# Fitting a nanobody to a DUF2794 domain-containing protein

Let's begin with the surface our nanobody covered. On the target, a DUF2794 domain-containing protein, helical and strand residues formed an oily patch, bordered by charged side chains and loops. Every structure and every binding effect you'll meet here was computed rather than measured.

The target: MDERIGAEPRSQDSSNRVVPFPTAPVVPQVAFDRSELRTLFNLYGRMVSAGEWRDYALDFRRDKAVFSIYRRSSETALFRVEKDPKLARRQGAYSVISAAGIVLKRGHDLARVLAVLEKPLRVV

The starting nanobody: QLQLVESGGGLVQAGGSMRLSCAASGTIIYDLMGWHRQAPGKQRELVAKIFEDLPFYDDSVKGRFTISRDNTKNTVYLQMNSLKVEDTAVYYCAALSTEGGPRYYWGQGTQVTVSS

This is the structural model for those sequences.
Amino acid sequence: MDERIGAEPRSQDSSNRVVPFPTAPVVPQVAFDRSELRTLFNLYGRMVSAGEWRDYALDFRRDKAVFSIYRRSSETALFRVEKDPKLARRQGAYSVISAAGIVLKRGHDLARVLAVLEKPLRVV
Amino acid sequence: QLQLVESGGGLVQAGGSMRLSCAASGTIIYDLMGWHRQAPGKQRELVAKIFEDLPFYDDSVKGRFTISRDNTKNTVYLQMNSLKVEDTAVYYCAALSTEGGPRYYWGQGTQVTVSS
Repeated sequence: MDERIGAEPRSQDSSNRVVPFPTAPVVPQVAFDRSELRTLFNLYGRMVSAGEWRDYALDFRRDKAVFSIYRRSSETALFRVEKDPKLARRQGAYSVISAAGIVLKRGHDLARVLAVLEKPLRVV
Repeated sequence: QLQLVESGGGLVQAGGSMRLSCAASGTIIYDLMGWHRQAPGKQRELVAKIFEDLPFYDDSVKGRFTISRDNTKNTVYLQMNSLKVEDTAVYYCAALSTEGGPRYYWGQGTQVTVSS
């Protein structure tokens, strides 16, 4: 069986060789659904076209789904977009987090939360 | 029982072109499809990936390779132009489906050999 569950490979199946059985525990994983992925990739496409972003990674964990955004040959993501269902009934499941670990926006509506990334980088 | 079947690999001279195809079997609708490659003794690395009509390329192939997708046939293509010896690798098709929980699928790979 040549199936993997979890993170999208980036560079990265360095376990040398493809592990043909599941390498993650058989545990429910949080994922972005198709609509959420479309929302994320629509933004990503605009930002790549504008020259701001270069790469991304998807990571579906037991507790959250993570979309990480990279500028260039950096190991550190510029931003992370997280979906955490445990927060859905509180401040909202979606958050955008900077490289410094600062939550830039949190909320219940993915598109509104992502809007923080579309604003020009301008001085107030 | 392969979900993804690559075709189109082989031997080509440097400067040449080659087109890879990857056909997904069954009725699964894939959200993301793409290509990775692994040269001998190296880690598998991303070449290109595509969501709907939005492609992404590794810098090493940008401008030379074109990924495209036929969603009606669940098929992804990689047009490789201006091939270099360093493009020699096994090329793997990959796809992500989130239907019924996230699952990432790999093909068996197809060899591309670029001779000088």

I'll number each chain sequentially, without an antibody scheme. Every swap was made in the binder, on the running best.

## 1. K49Y and P102I

For the K49Y, P102I variant, predicted affinity declined sharply. In CDR2, K49 had formed a salt bridge with target E8 and a hydrogen bond to the backbone of target Y56. In CDR3, P102 had rested against target Q29, A31 and F60. Tyrosine cannot replace lysine's charge, but no reliable pose emerged to confirm that explanation.

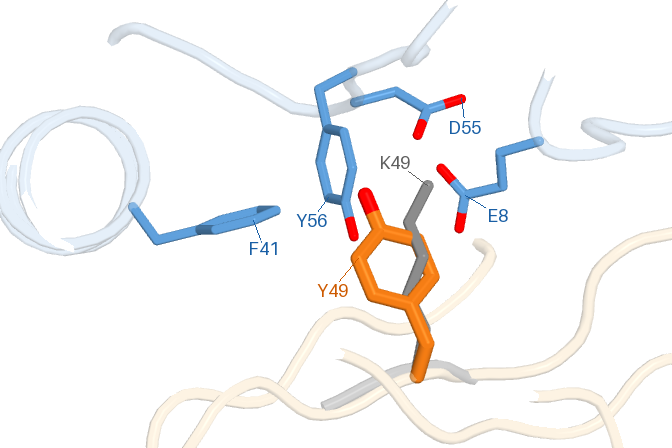
K49Y laid onto the earlier pose near target E8, D55 and Y56, with the old side chain gray, the new orange and target residues blue. Each close-up shows one of several predicted models, with close polar atoms joined by dashes; the text counts only contacts that most of the models share.

## 2. I29S and Y104F

Introducing I29S and Y104F gave us a decline in predicted binding. I29, in CDR1, had held target R34 through packing and a backbone hydrogen bond, while Y104, in CDR3, had touched target E8. The swaps removed nonpolar bulk and a hydroxyl, and left the pose uncertain.

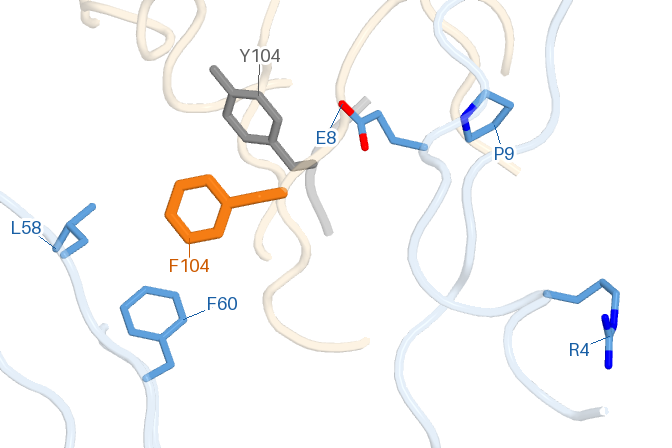
Y104F with target R4, E8, P9, L58 and F60.

## 3. E52Q and Y104H

The model suggested that E52Q with Y104H left affinity far lower than before. E52, in CDR2, had paired with target R38, a salt bridge that neutral glutamine cannot make. That loss may have mattered, though the pose was unresolved and histidine could share the blame.

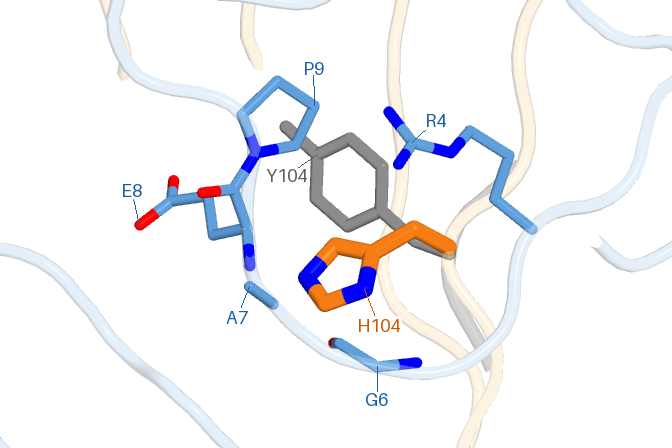
Y104H laid onto the earlier pose near target A7, E8 and P9.

## 4. F51Q and P102I

In the F51Q, P102I variant, the modelled bond with the target was much weaker than in the running best. F51, in CDR2, had nestled against target L37, R38 and F41. Polar glutamine plausibly suited that largely oily spot poorly, but there was no dependable pose, and the proline had changed too.

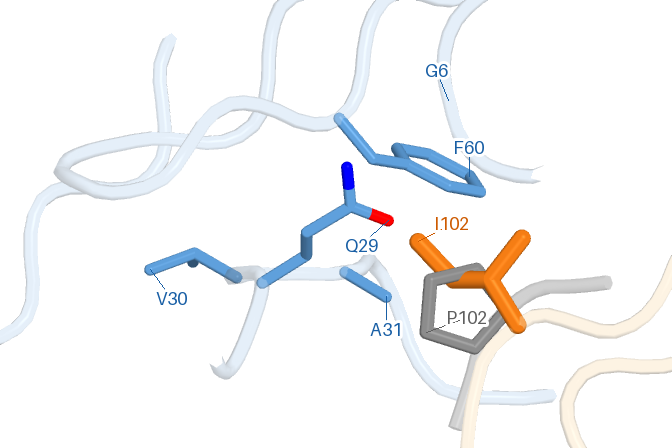
P102I laid onto the earlier pose near target Q29, A31 and F60.

## 5. E52F and L96W

With E52F and L96W, affinity was expected to decrease steeply. Phenylalanine removed the charge facing target R38, and tryptophan may have crowded target F60, where L96 of CDR3 had rested. Again, the binder could not be placed reliably.

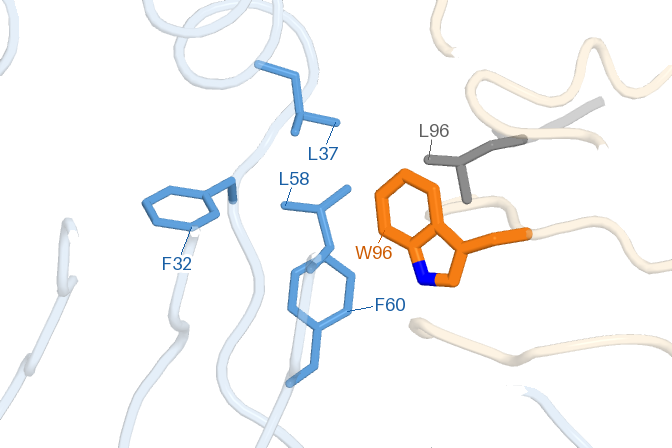
L96W with target F32, L37, L58 and F60.

## 6. L54V and G100Y

For the L54V, G100Y variant, predicted affinity improved, making it the running best. In CDR2, L54 had touched target F41 and G45; the shorter valine met target Y44. The pose shifted, and binder Y104 gained target A7. Position 100, in CDR3, made no steady contact either way. Valine may have fitted the helix better, but neither swap was tested alone.

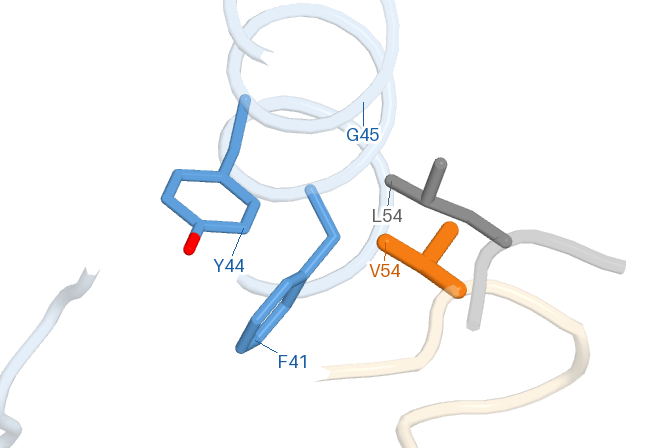
L54V with target F41, Y44 and G45.

## 7. Y30L and Y104G

Introducing Y30L and Y104G brought an improvement in predicted binding, and both were carried forward. Position 30, in CDR1, had no lasting contact before or after. Y104 had lain along target A7, E8 and P9, whereas glycine only grazed target I5 in a shifted pose. These contacts don't explain the gain.

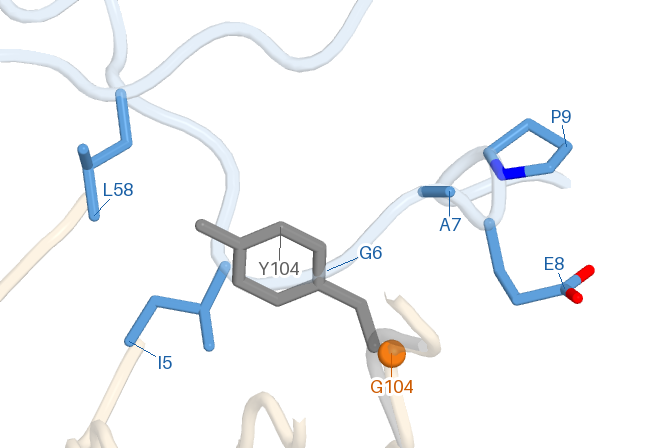
Y104G with target I5, A7, E8 and P9.

## 8. V54I and T98L

The model suggested that V54I with T98L left affinity lower than before. V54 had by now touched both target F41 and Y44; isoleucine kept only F41. In CDR3, T98 had met target F60, and leucine added target D33 and L37, while binder D31 lost its contact with L37. The lost packing may have outweighed the new.

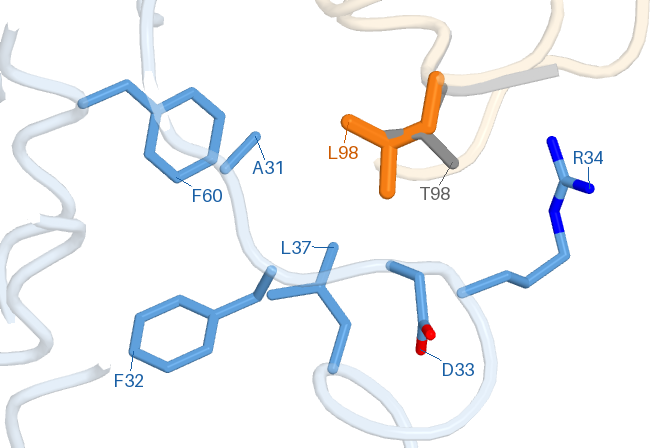
T98L near target D33, L37 and F60, with the old binder laid onto the new pose.

## 9. L32M, F51D and G104T

In the L32M, F51D, G104T variant, computed binding was far weaker than in the running best. L32 had leaned on target I5, which G104 skimmed. No trustworthy pose remained, but I suspect aspartate's charge was unwelcome where the F51 ring had covered target L37 and F41.

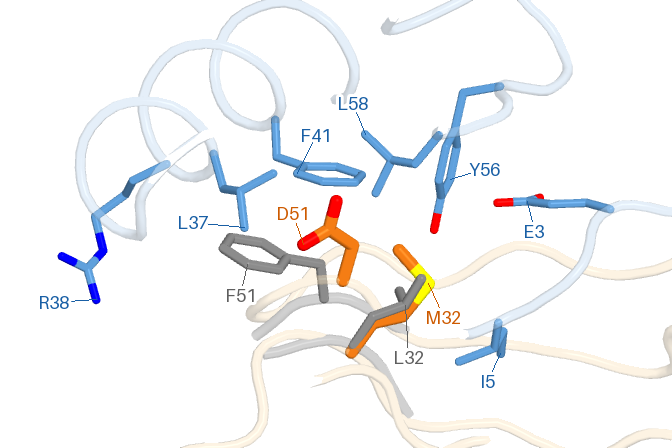
L32M and F51D laid onto the earlier pose near target I5, L37, R38 and F41.

## 10. E52D, T98L and G104Y

With E52D, T98L and G104Y, affinity was expected to stay roughly put, so the running best stood. The shorter aspartate preserved the salt bridge to target R38. L98 again reached target D33, L37 and F60 as binder D31 let go of L37, and Y104 found target P22.

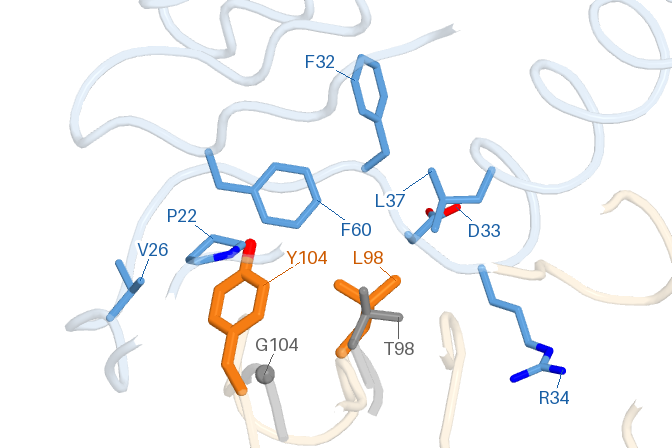
T98L and G104Y with target P22, D33, L37 and F60.

## 11. P55T, T98L and G104Y

For the P55T, T98L, G104Y variant, predicted affinity improved, and all three swaps were kept. L98 again took over target L37 from binder D31. In a shifted pose, Y104 brushed target A7, E8 and F60, and framework L46 gained target R4. Position 55, in CDR2, made no steady contact as either residue.

Notice that only T55 and the retained E52 separated this variant from round 10's. Removing proline may have relaxed the backbone, or glutamate may have reached its partner more comfortably.

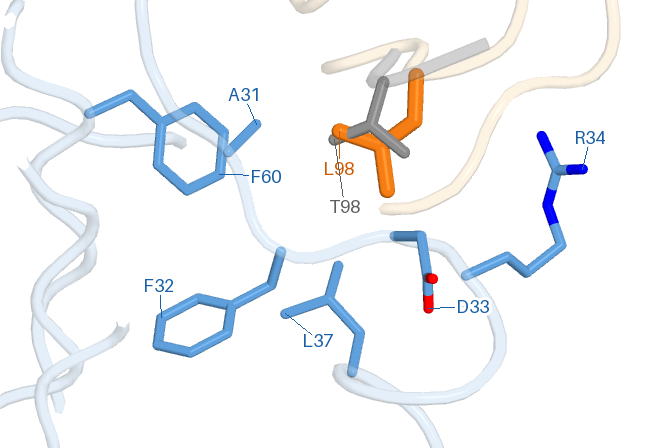
T98L with target D33, R34, L37 and F60.

## 12. L30Y and V54L

Introducing L30Y and V54L produced a large decline in predicted binding. Both restored starting residues, and the binder adopted a different pose. Y30 now touched target R34, while L54 kept target F41 but traded Y44 for N42. The larger side chains may have disturbed the fit, singly or together.

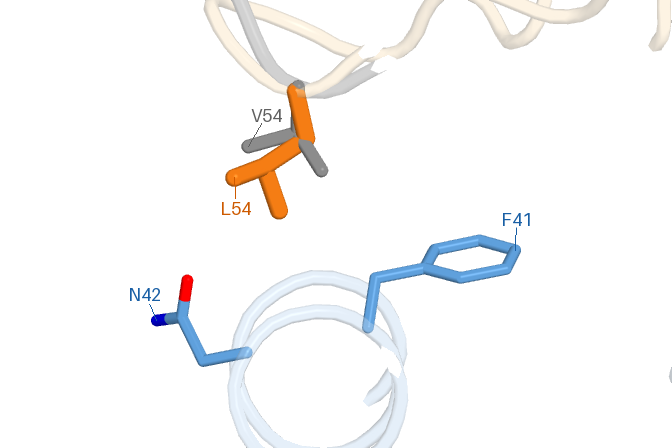
V54L near target F41 and N42, with the old binder laid onto the new pose.

## 13. K49R, A94G and Y104E

The model suggested that K49R, A94G and Y104E left affinity much lower than before. Arginine kept lysine's contacts, by then a salt bridge to target D55 plus packing and hydrogen bonding with target Y56. Position 94, in CDR3, still lacked steady contact, and E104 lost tyrosine's light touches. As the pose shifted, binder I29 and L46 left target R4's and R34's neighborhoods without their packing, so the cost may have been indirect.

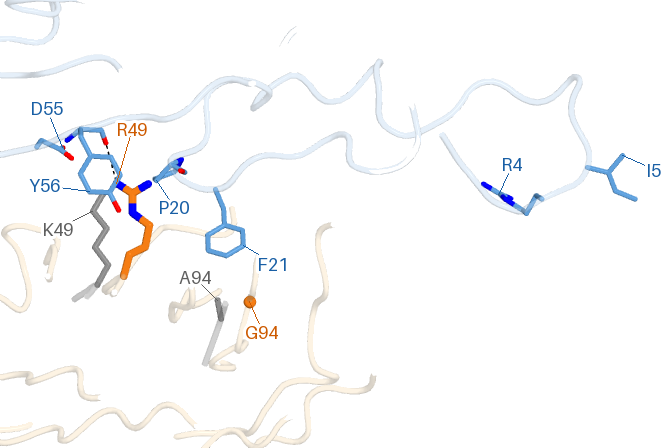
K49R and A94G with target R4, I5, D55 and Y56.

## 14. L32F, L96I and L98I

In the L32F, L96I, L98I variant, the modelled bond was about as strong as in the running best, which stayed. Position 32 left target I5 for F21, L37, F41, Y56 and L58. Position 96 traded target F60 for F21, and I98 added target R34. The pose shifted, and binder L46 lost target R4. Gains and losses perhaps cancelled.

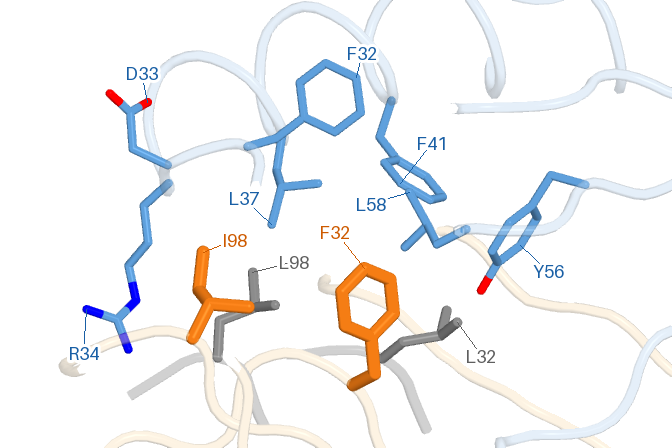
L98I and L32F with target D33, R34, L37, F41, Y56 and L58.

## 15. K49R and L98A

With K49R and L98A, affinity was expected to decrease greatly. This time arginine lost the bridge to target D55 and scarcely reached target Y56. Alanine touched target D33 and R34 but gave up L37 and F60, and binder P102 also left F60 as the pose shifted. Both polar anchoring and oily packing seemed to suffer.

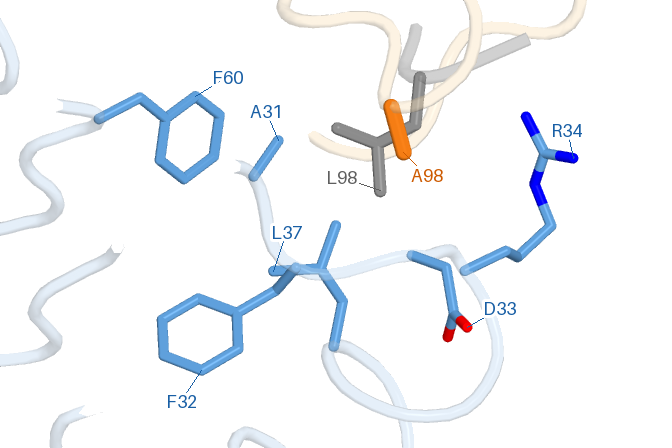
L98A with target D33, R34, L37 and F60.

## 16. K49G and P102A

For the K49G, P102A variant, predicted affinity declined. Glycine retained none of lysine's hold on target D55 and Y56, while A102 kept target F60 but lost A31. The binder took a different pose, consistent with losing an anchor.

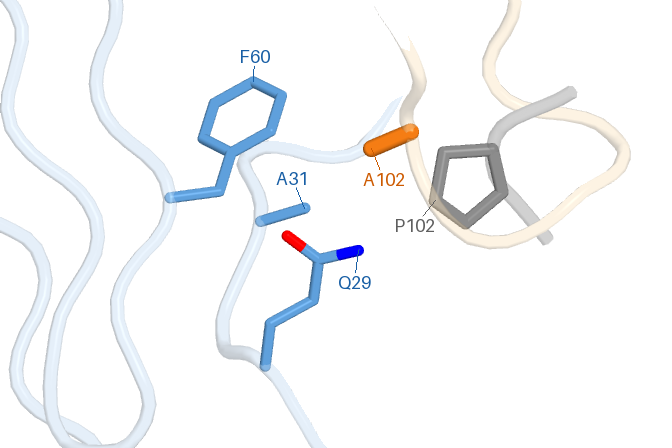
P102A with target Q29, A31 and F60.

## What the predictions favored

The best design came from round 11, with predicted binding far better than the start's. It carried Y30L, L54V, P55T, T98L and G100Y, and position 104 had returned to tyrosine.

Its sequence: QLQLVESGGGLVQAGGSMRLSCAASGTIILDLMGWHRQAPGKQRELVAKIFEDVTFYDDSVKGRFTISRDNTKNTVYLQMNSLKVEDTAVYYCAALSLEYGPRYYWGQGTQVTVSS

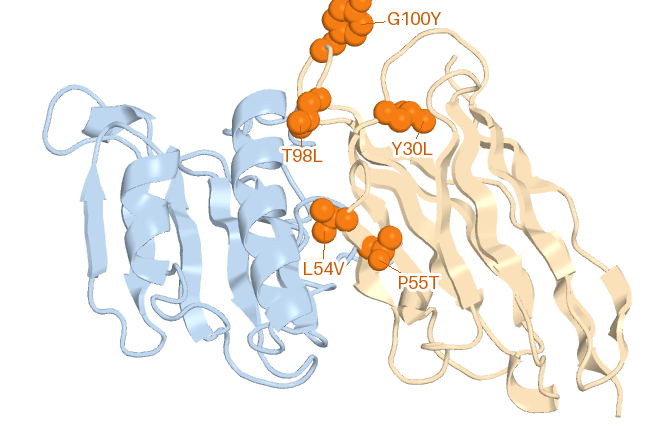
The final complex, with the target pale blue, the binder pale orange and side chains that differ from the start as orange spheres.

So what did this target want? The confidently predicted interface had an oily center: aromatic F51 against target L37, R38 and F41, compact V54 against target F41 and Y44, and nonpolar L96, L98 and P102 around target F60. Complementary charges bordered it, with binder D31 facing target R34, an acid at 52 facing target R38, and K49 holding target D55 and the Y56 backbone.

Because swaps always came in groups, advice on any one position is an inference. Still, the predictions favored keeping lysine at 49, even over arginine, and avoiding polar residues at 51, uncharged ones at 52 and side chains larger than valine at 54.